# Mutating an antibody Fv against a periplasmic heavy metal sensor

The antibody covered a largely helical surface of a periplasmic heavy metal sensor from Prevotellaceae. Two stretches of the target chain met there, placing hydrophobic side chains beside glutamines, lysines and an aspartate.

Target sequence: MNKTCVQRMITLFIGLLLTEILAAQPKEGFDPERFQADLEQFITAEAVLTAQEAAIFFPVYREMRKEQYAIFGQMKRYRFTDVTDDKASHKAIEEKDKLDIQIKELQQKYHDKFMKLLPAGKVLKIIKAEDKFHRQAFRRMAKRKPH

Starting antibody: VH: EVQLVESGGGLIQPGGSLRLSCVVSGFDIIMYIYSWIRQAPGKGLEWVSVIRFDGNTYYADSVKGRFTISRDSSQNTLYLQMNSLRAEDTAVYYCARAFLYIDAWGQGTLVTVSS VL: DIQMTQSPSPLSASVGDRVTITCQASQDIRQLLNWYQQKPGKAPKLLIHDANTLHAGVPSRFSGSGSGTDFTFTISSLQPEDIATYYCQQDYSKPYTFGGGTKVEIK

Predicted complex (target, then binder):
């Protein structure tokens, strides 16, 4: 099993989870609009987007992010199911699997849209940049643990 | 408001040439994909050509080598140069704007190729 | 090239009827399918994009569904102003081909 393949499969979920955790922090120290701006600036630099490419791409990218948060919010609800209740647990697994499938279908839908806007090679650079940004942000959060 | 206005249609003999223009107003032409789409009398819609954000072009096989799509960003105008015209090129020619899908069409200009 | 096959054509219905038009792609186009309305002497007008998303300002009696190769366009209650030819179009792969059109007429 390739370590890089495992990281790619996990990275989108980590990025969604990280954003939810950071948004739940006290107002002091976290600014969701600044975090989004940093993400977009990182993608621009890493994927070498021109001003035209960025102006075309990011409005559609923000639509995807909005829909991702809506689906991910539904998953948050099912994370707190009482595992000692077998019937509730069974239903929670079914609903979680449906939401996981929805997220992957959403990702495919938006990757198709991105490829209508930009060449596929540029879209792949953007995906890699997004993955790298989230990995770096996750590592910074993990290092903030108390002594 | 978005407007696309085609012009340059008319009657031409087989083998002739014609240049269609589409003047775009209300936005910068380089921020969208533009297509020429034609409709023969009493027939359906046929995709003819496209120019993308970066200036790359594509053509339907039926017109490849004879038609050239281009744009002039200083005049906010899309062009279709049609050479070696044939009777089957007779149609109303529409210019169309797309970002992710076609969301605006011009009124069309009629090209009649007849001897 | 991806061939798009529309049916029926033509179609006659009464005011208030549910109208269904189908569109079949020659290969998997996911959900990258649009529906256009063209009234006589007019340019086409976008109704639905991405198979099932209503364009802004389009009445809710229009709907679309499907994915892969099989797609459906529905008018839930036909109105007199819905007399037109309807076209599907794939925008998955160039050239972005259209279906042959379905002319909807009032009985």

All structures and changes in binding described here were predicted by computation, not measured. Numbering runs sequentially along each chain. Antibody residues are marked VH or VL, and unmarked residues belong to the target. Each variant was made from, and compared with, the best design so far, called the template.

1. VL R30->N replaced a CDR-L1 arginine that lay against Q108 and formed a salt bridge with D112. The predicted effect was strongly negative. No reliable complex could be modelled, but the short, neutral asparagine probably lacked the reach and charge to hold D112.

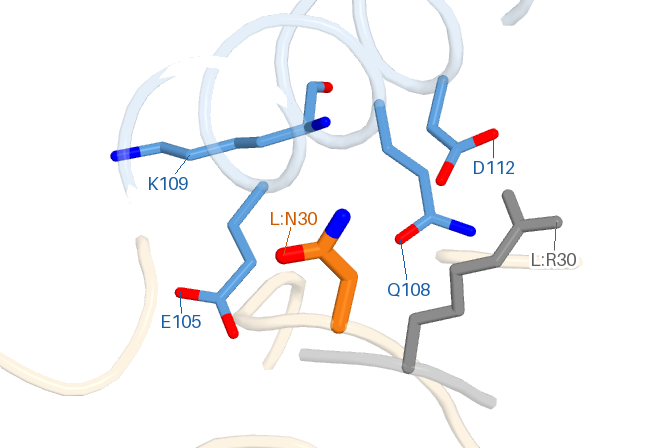
VL R30->N, with the old side chain gray, the new one orange, and target residues E105, Q108, K109 and D112 blue. Each close-up shows one of several predicted models, with close polar atoms joined by dashes; some don't hold up in repeat predictions, and the text doesn't count them.

2. VH L100->W enlarged a CDR-H3 leucine that touched V60, K113, K116 and L117 and made a backbone hydrogen bond to K116. A large predicted loss followed. The antibody's placement became uncertain, perhaps because tryptophan was too bulky for this space.

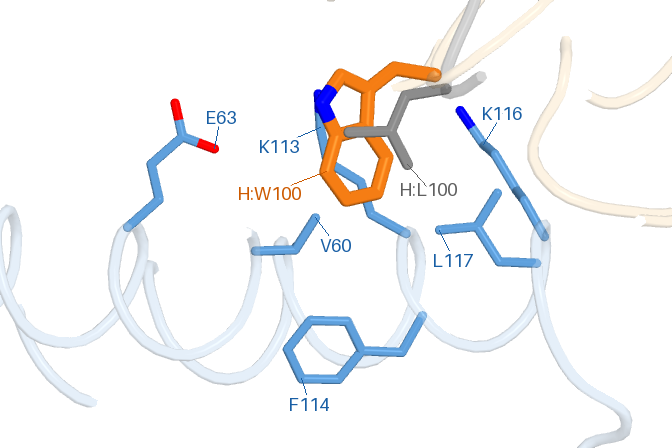
VH L100->W with target residues V60, E63, K113, F114, K116 and L117.

3. VL R30->S put a small hydroxyl side chain in place of the arginine contacting Q108 and D112. This was computed to be highly unfavorable. With no dependable structure to inspect, the likely explanation was again the missing length and charge.

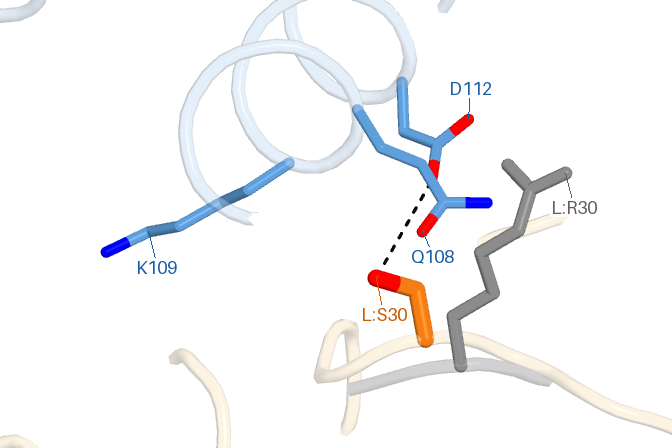
VL R30->S beside target residues Q108, K109 and D112.

4. VH R52->E, VH F99->L and VL L32->F came together. The CDR-H2 arginine had hydrogen-bonded to the K116 backbone, the CDR-H3 phenylalanine had covered I56, V60 and L117, and the CDR-L1 leucine had touched D112 and K116. The predicted loss was large, and no clear binding mode emerged. Glutamate cannot donate arginine's hydrogen bond, but no single mutation could be blamed.

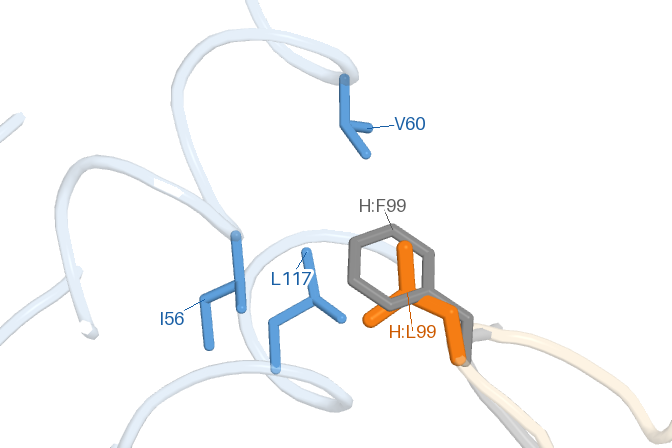
VH F99->L with target residues I56, V60 and L117.

5. VH L100->N exchanged the leucine among V60, K113, K116 and L117 for a polar residue of similar size. Its predicted effect was sharply negative. The new contacts could not be established, although an amide plausibly suited these nonpolar side chains and lysine stems poorly.

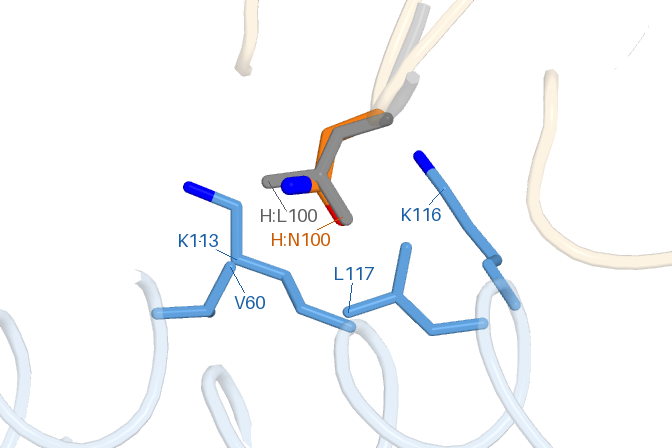
VH L100->N among target residues V60, K113, K116 and L117.

6. VH L100->F offered the same four target residues a hydrophobic ring. The outcome was a large predicted loss, without a trustworthy model of the complex. Taken with tryptophan and asparagine, this suggested that leucine's shape mattered along with its hydrophobicity.

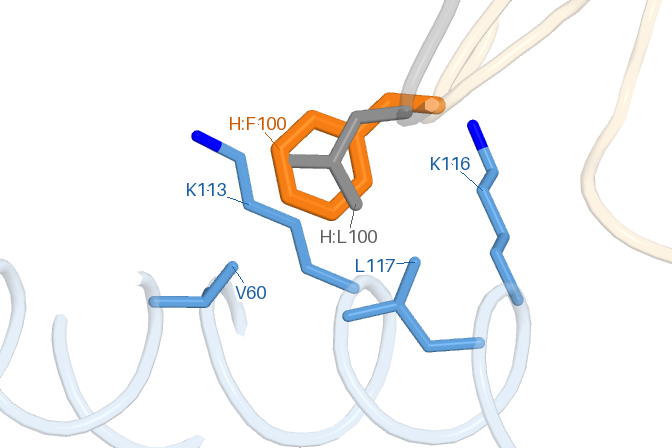
VH L100->F with target residues V60, K113, K116 and L117.

7. VL P95->R changed a CDR-L3 proline that had no consistent contact with the target. It brought a large predicted gain and was carried forward in the new template. The arginine made no lasting contact either, while VL D50 lost its salt bridge to K113 and VL D91 its packing against K116. The contacts did not explain the gain.

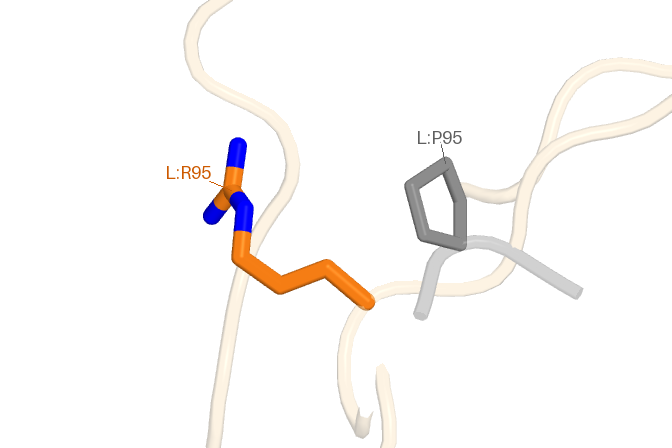
VL P95->R, with no target residue near enough to be drawn.

8. VH I30->Q, VH F99->Q and VL R30->N were combined. The CDR-H1 isoleucine had made a backbone hydrogen bond to Q52, the phenylalanine had rested on I56, V60 and L117, and the arginine had engaged Q108 and D112. The set was computed to be very unfavorable and gave no reliable bound structure. VL R30->N, already costly alone, may have been enough to cause this.

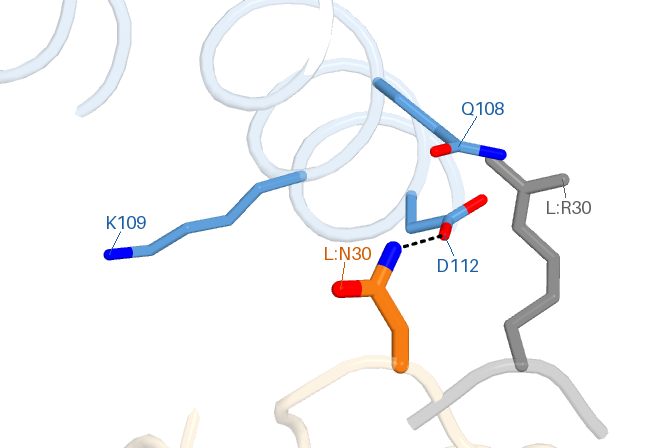
VL R30->N near target residues Q108, K109 and D112.

9. VL L32->N placed an amide where leucine had leaned on D112 and K116. The predicted effect was positive, and this variant became the template. Asparagine hydrogen-bonded to both residues and still packed against D112, probably suiting the charged pair better than a hydrocarbon did. Elsewhere, VL D50 regained its salt bridge and VH L100 gained contact with V60, although VH L100 lost its K116 contacts and VH F53 its backbone hydrogen bond to Q52.

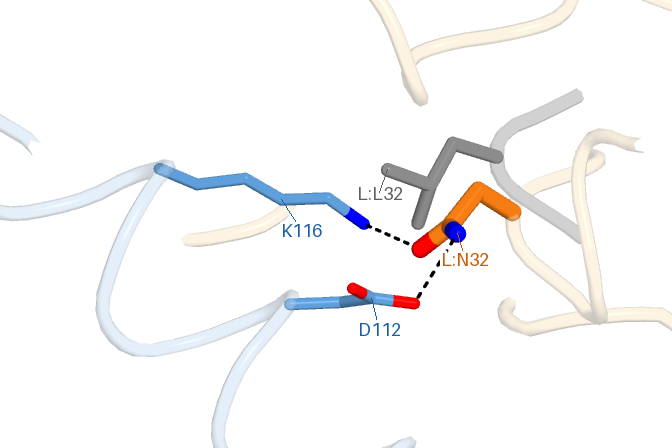
VL L32->N with target residues D112 and K116.

10. VL R30->L removed the arginine that now hydrogen-bonded to Q108 as well as pairing with D112. The result was a predicted loss. Leucine merely rested against D112, VL N32 stopped packing there, and VH L100 traded V60 for K116. Nonpolar contact apparently could not replace the salt bridge and hydrogen bond.

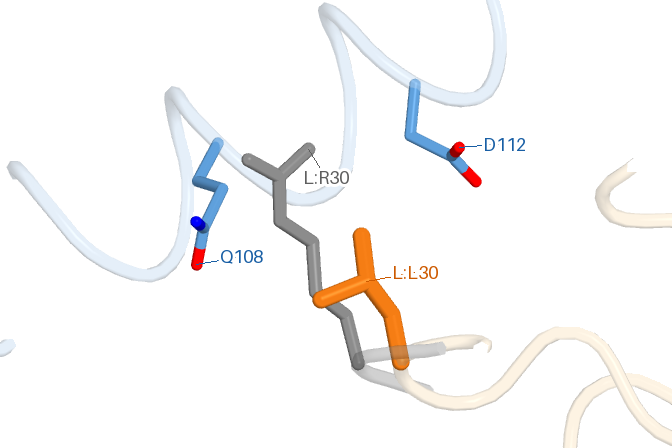
VL R30->L beside target residues Q108 and D112.

11. VL N32->E introduced an acid where asparagine had hydrogen-bonded to D112 and K116. It was computed to be unfavorable. Glutamate formed a salt bridge with K116, and the backbone bonds of VH F53 and VH L100 returned, but the new negative charge sat close to D112. That repulsion probably outweighed the benefits, whereas a neutral amide could serve both neighbors.

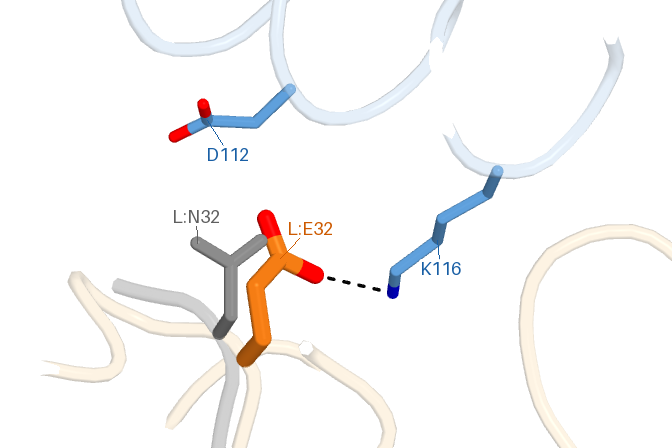
VL N32->E with target residues D112 and K116.

12. VH I30->Y, VL R30->Y and VL N32->Y put tyrosines at positions that had contacted, respectively, Q52, the Q108 and D112 pair, and the D112 and K116 pair. The predicted effect was strongly negative, and the binding geometry was left unresolved. Two large rings may have crowded CDR-L1 near D112, though the mutations were not tested separately.

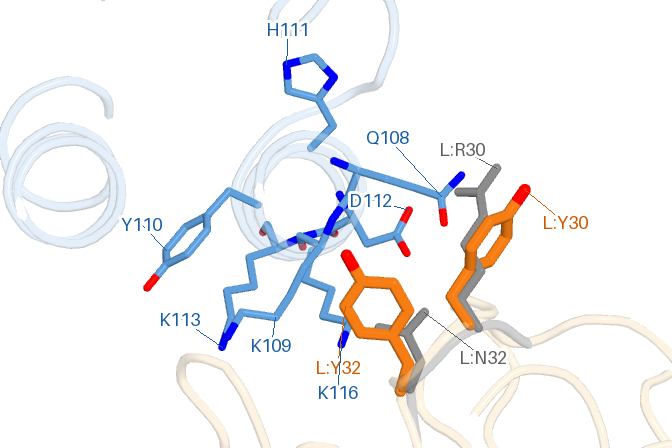
VL N32->Y and VL R30->Y, overlaid on the template's pose, with target residues including Q108, D112 and K116.

13. VH R52->W, VL R30->H and VL D91->W replaced three charged residues. The first had bonded to the K116 backbone, the second to Q108 and D112, and the third, in CDR-L3, had formed a salt bridge with K116. Together they gave a predicted loss. Both tryptophans lay against K116 and made hydrogen bonds involving backbone atoms, while histidine touched Q108 and hydrogen-bonded to D112. The added packing seemingly did not repay the loss of two salt bridges.

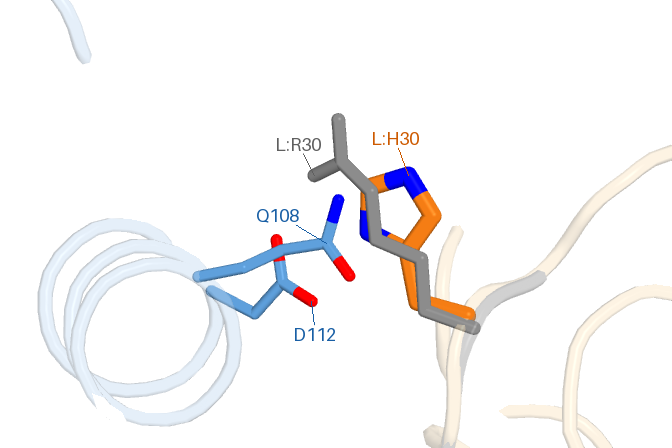
VL R30->H with target residues Q108 and D112.

14. VH L100->R brought a positive charge to the position touching V60, K113 and L117. This was computed to be strongly unfavorable. Arginine reached E63 to form a salt bridge, but it sat near the like charge of K113 and no longer touched L117, while VH M31 lost contact with I56. Repulsion and poorer hydrophobic packing were the likely costs.

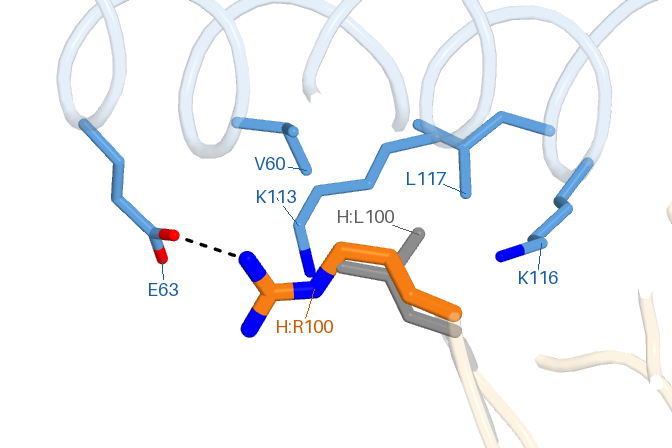
VH L100->R among target residues V60, E63, K113, K116 and L117.

15. VH N56->S shortened a CDR-H2 residue with no persistent target contact. The predicted effect was neutral, so the template stayed as it was. Serine did not engage the target either, which probably explained the indifference.

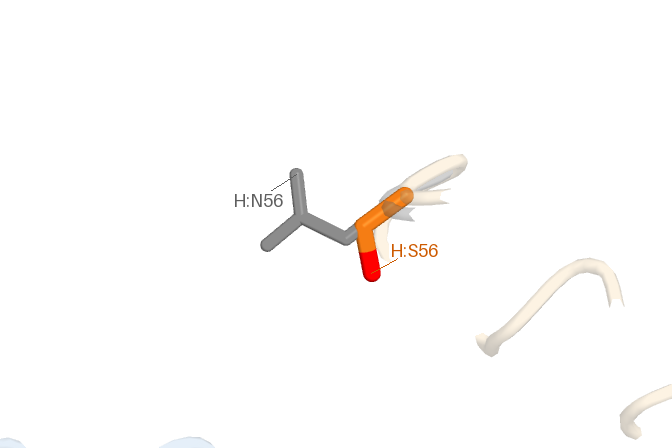
VH N56->S, with no target residue close enough to show.

16. VH Y34->H, VH N56->S and VH F99->Y altered all three heavy-chain loops. Of the old residues, only the phenylalanine had steadily touched the target, at I56, V60 and L117. There was a predicted gain, and all three mutations entered the template. VH Y99 kept that packing and added a hydrogen bond to the I56 backbone, and VH F53 recovered its backbone bond to Q52. The added hydroxyl offered a plausible explanation, and VH N56->S had been neutral alone, but the effects of VH F99->Y and VH Y34->H could not be separated.

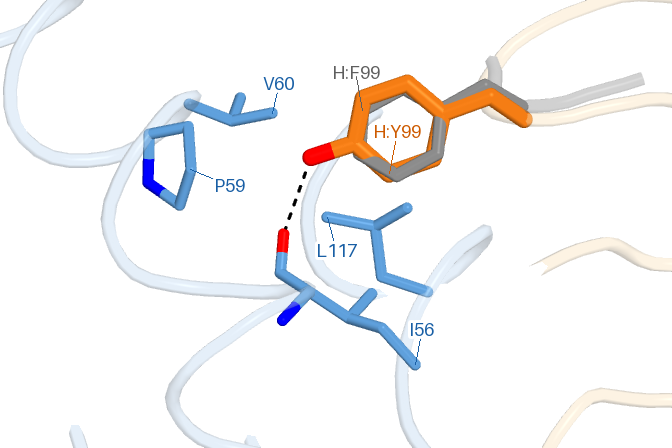
VH F99->Y with target residues I56, P59, V60 and L117.

17. VH D54->N neutralized a CDR-H2 aspartate that only grazed P119, in a target loop. Predicted binding was essentially unchanged, and the mutation was not kept. Asparagine brushed P119 just as lightly, and VH R52 lost a hydrogen bond to the M115 backbone. Charge seemed to matter little at this edge.

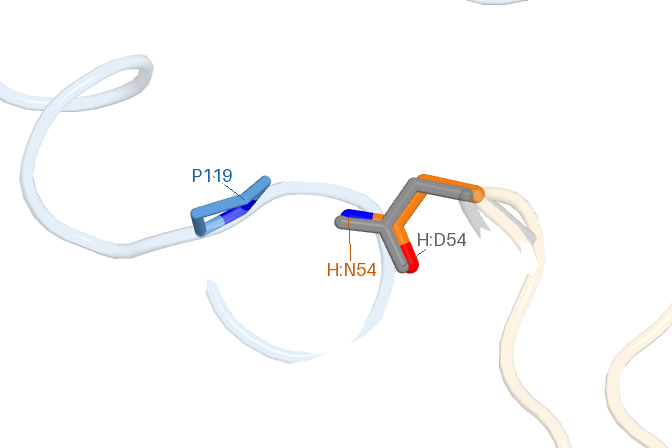
VH D54->N beside target residue P119.

The best design was variant 16, which carried VL P95->R, VL L32->N, VH Y34->H, VH N56->S and VH F99->Y. It showed a large predicted gain over the starting antibody, and its interface was modelled with confidence.

Final antibody: VH: EVQLVESGGGLIQPGGSLRLSCVVSGFDIIMYIHSWIRQAPGKGLEWVSVIRFDGSTYYADSVKGRFTISRDSSQNTLYLQMNSLRAEDTAVYYCARAYLYIDAWGQGTLVTVSS VL: DIQMTQSPSPLSASVGDRVTITCQASQDIRQNLNWYQQKPGKAPKLLIHDANTLHAGVPSRFSGSGSGTDFTFTISSLQPEDIATYYCQQDYSKRYTFGGGTKVEIK

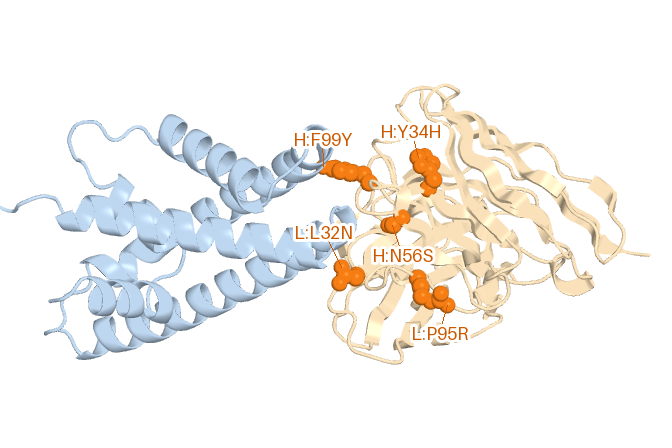
The final complex, with the target pale blue, the antibody pale orange, and side chains that differ from the start as orange spheres.

On this target, the predictions favored hydrophobic cover for I56, V60 and L117, supplied by VH M31, F53, Y99 and L100. Leucine was preferred at VH 100 over every aromatic, polar or charged replacement tried. At VH 99, the best design had a ring that could also hydrogen-bond to the target backbone. Around this core, VH I30 and VH F53 made backbone hydrogen bonds to Q52, and VH R52 bonded to the backbone of M115 and K116.

Over the charged patch, the predictions favored closely matched partners: a long, positive arginine at VL 30 for Q108 and D112, a neutral amide at VL 32 between D112 and K116, and the retained aspartates at VL 50 and VL 91 for K113 and K116. Arginine at VL 95 was also favored, despite making no steady contact. They argued against trading salt bridges for bulk, and against adding a salt bridge that also placed a charge beside a like one, as happened next to D112 and K113.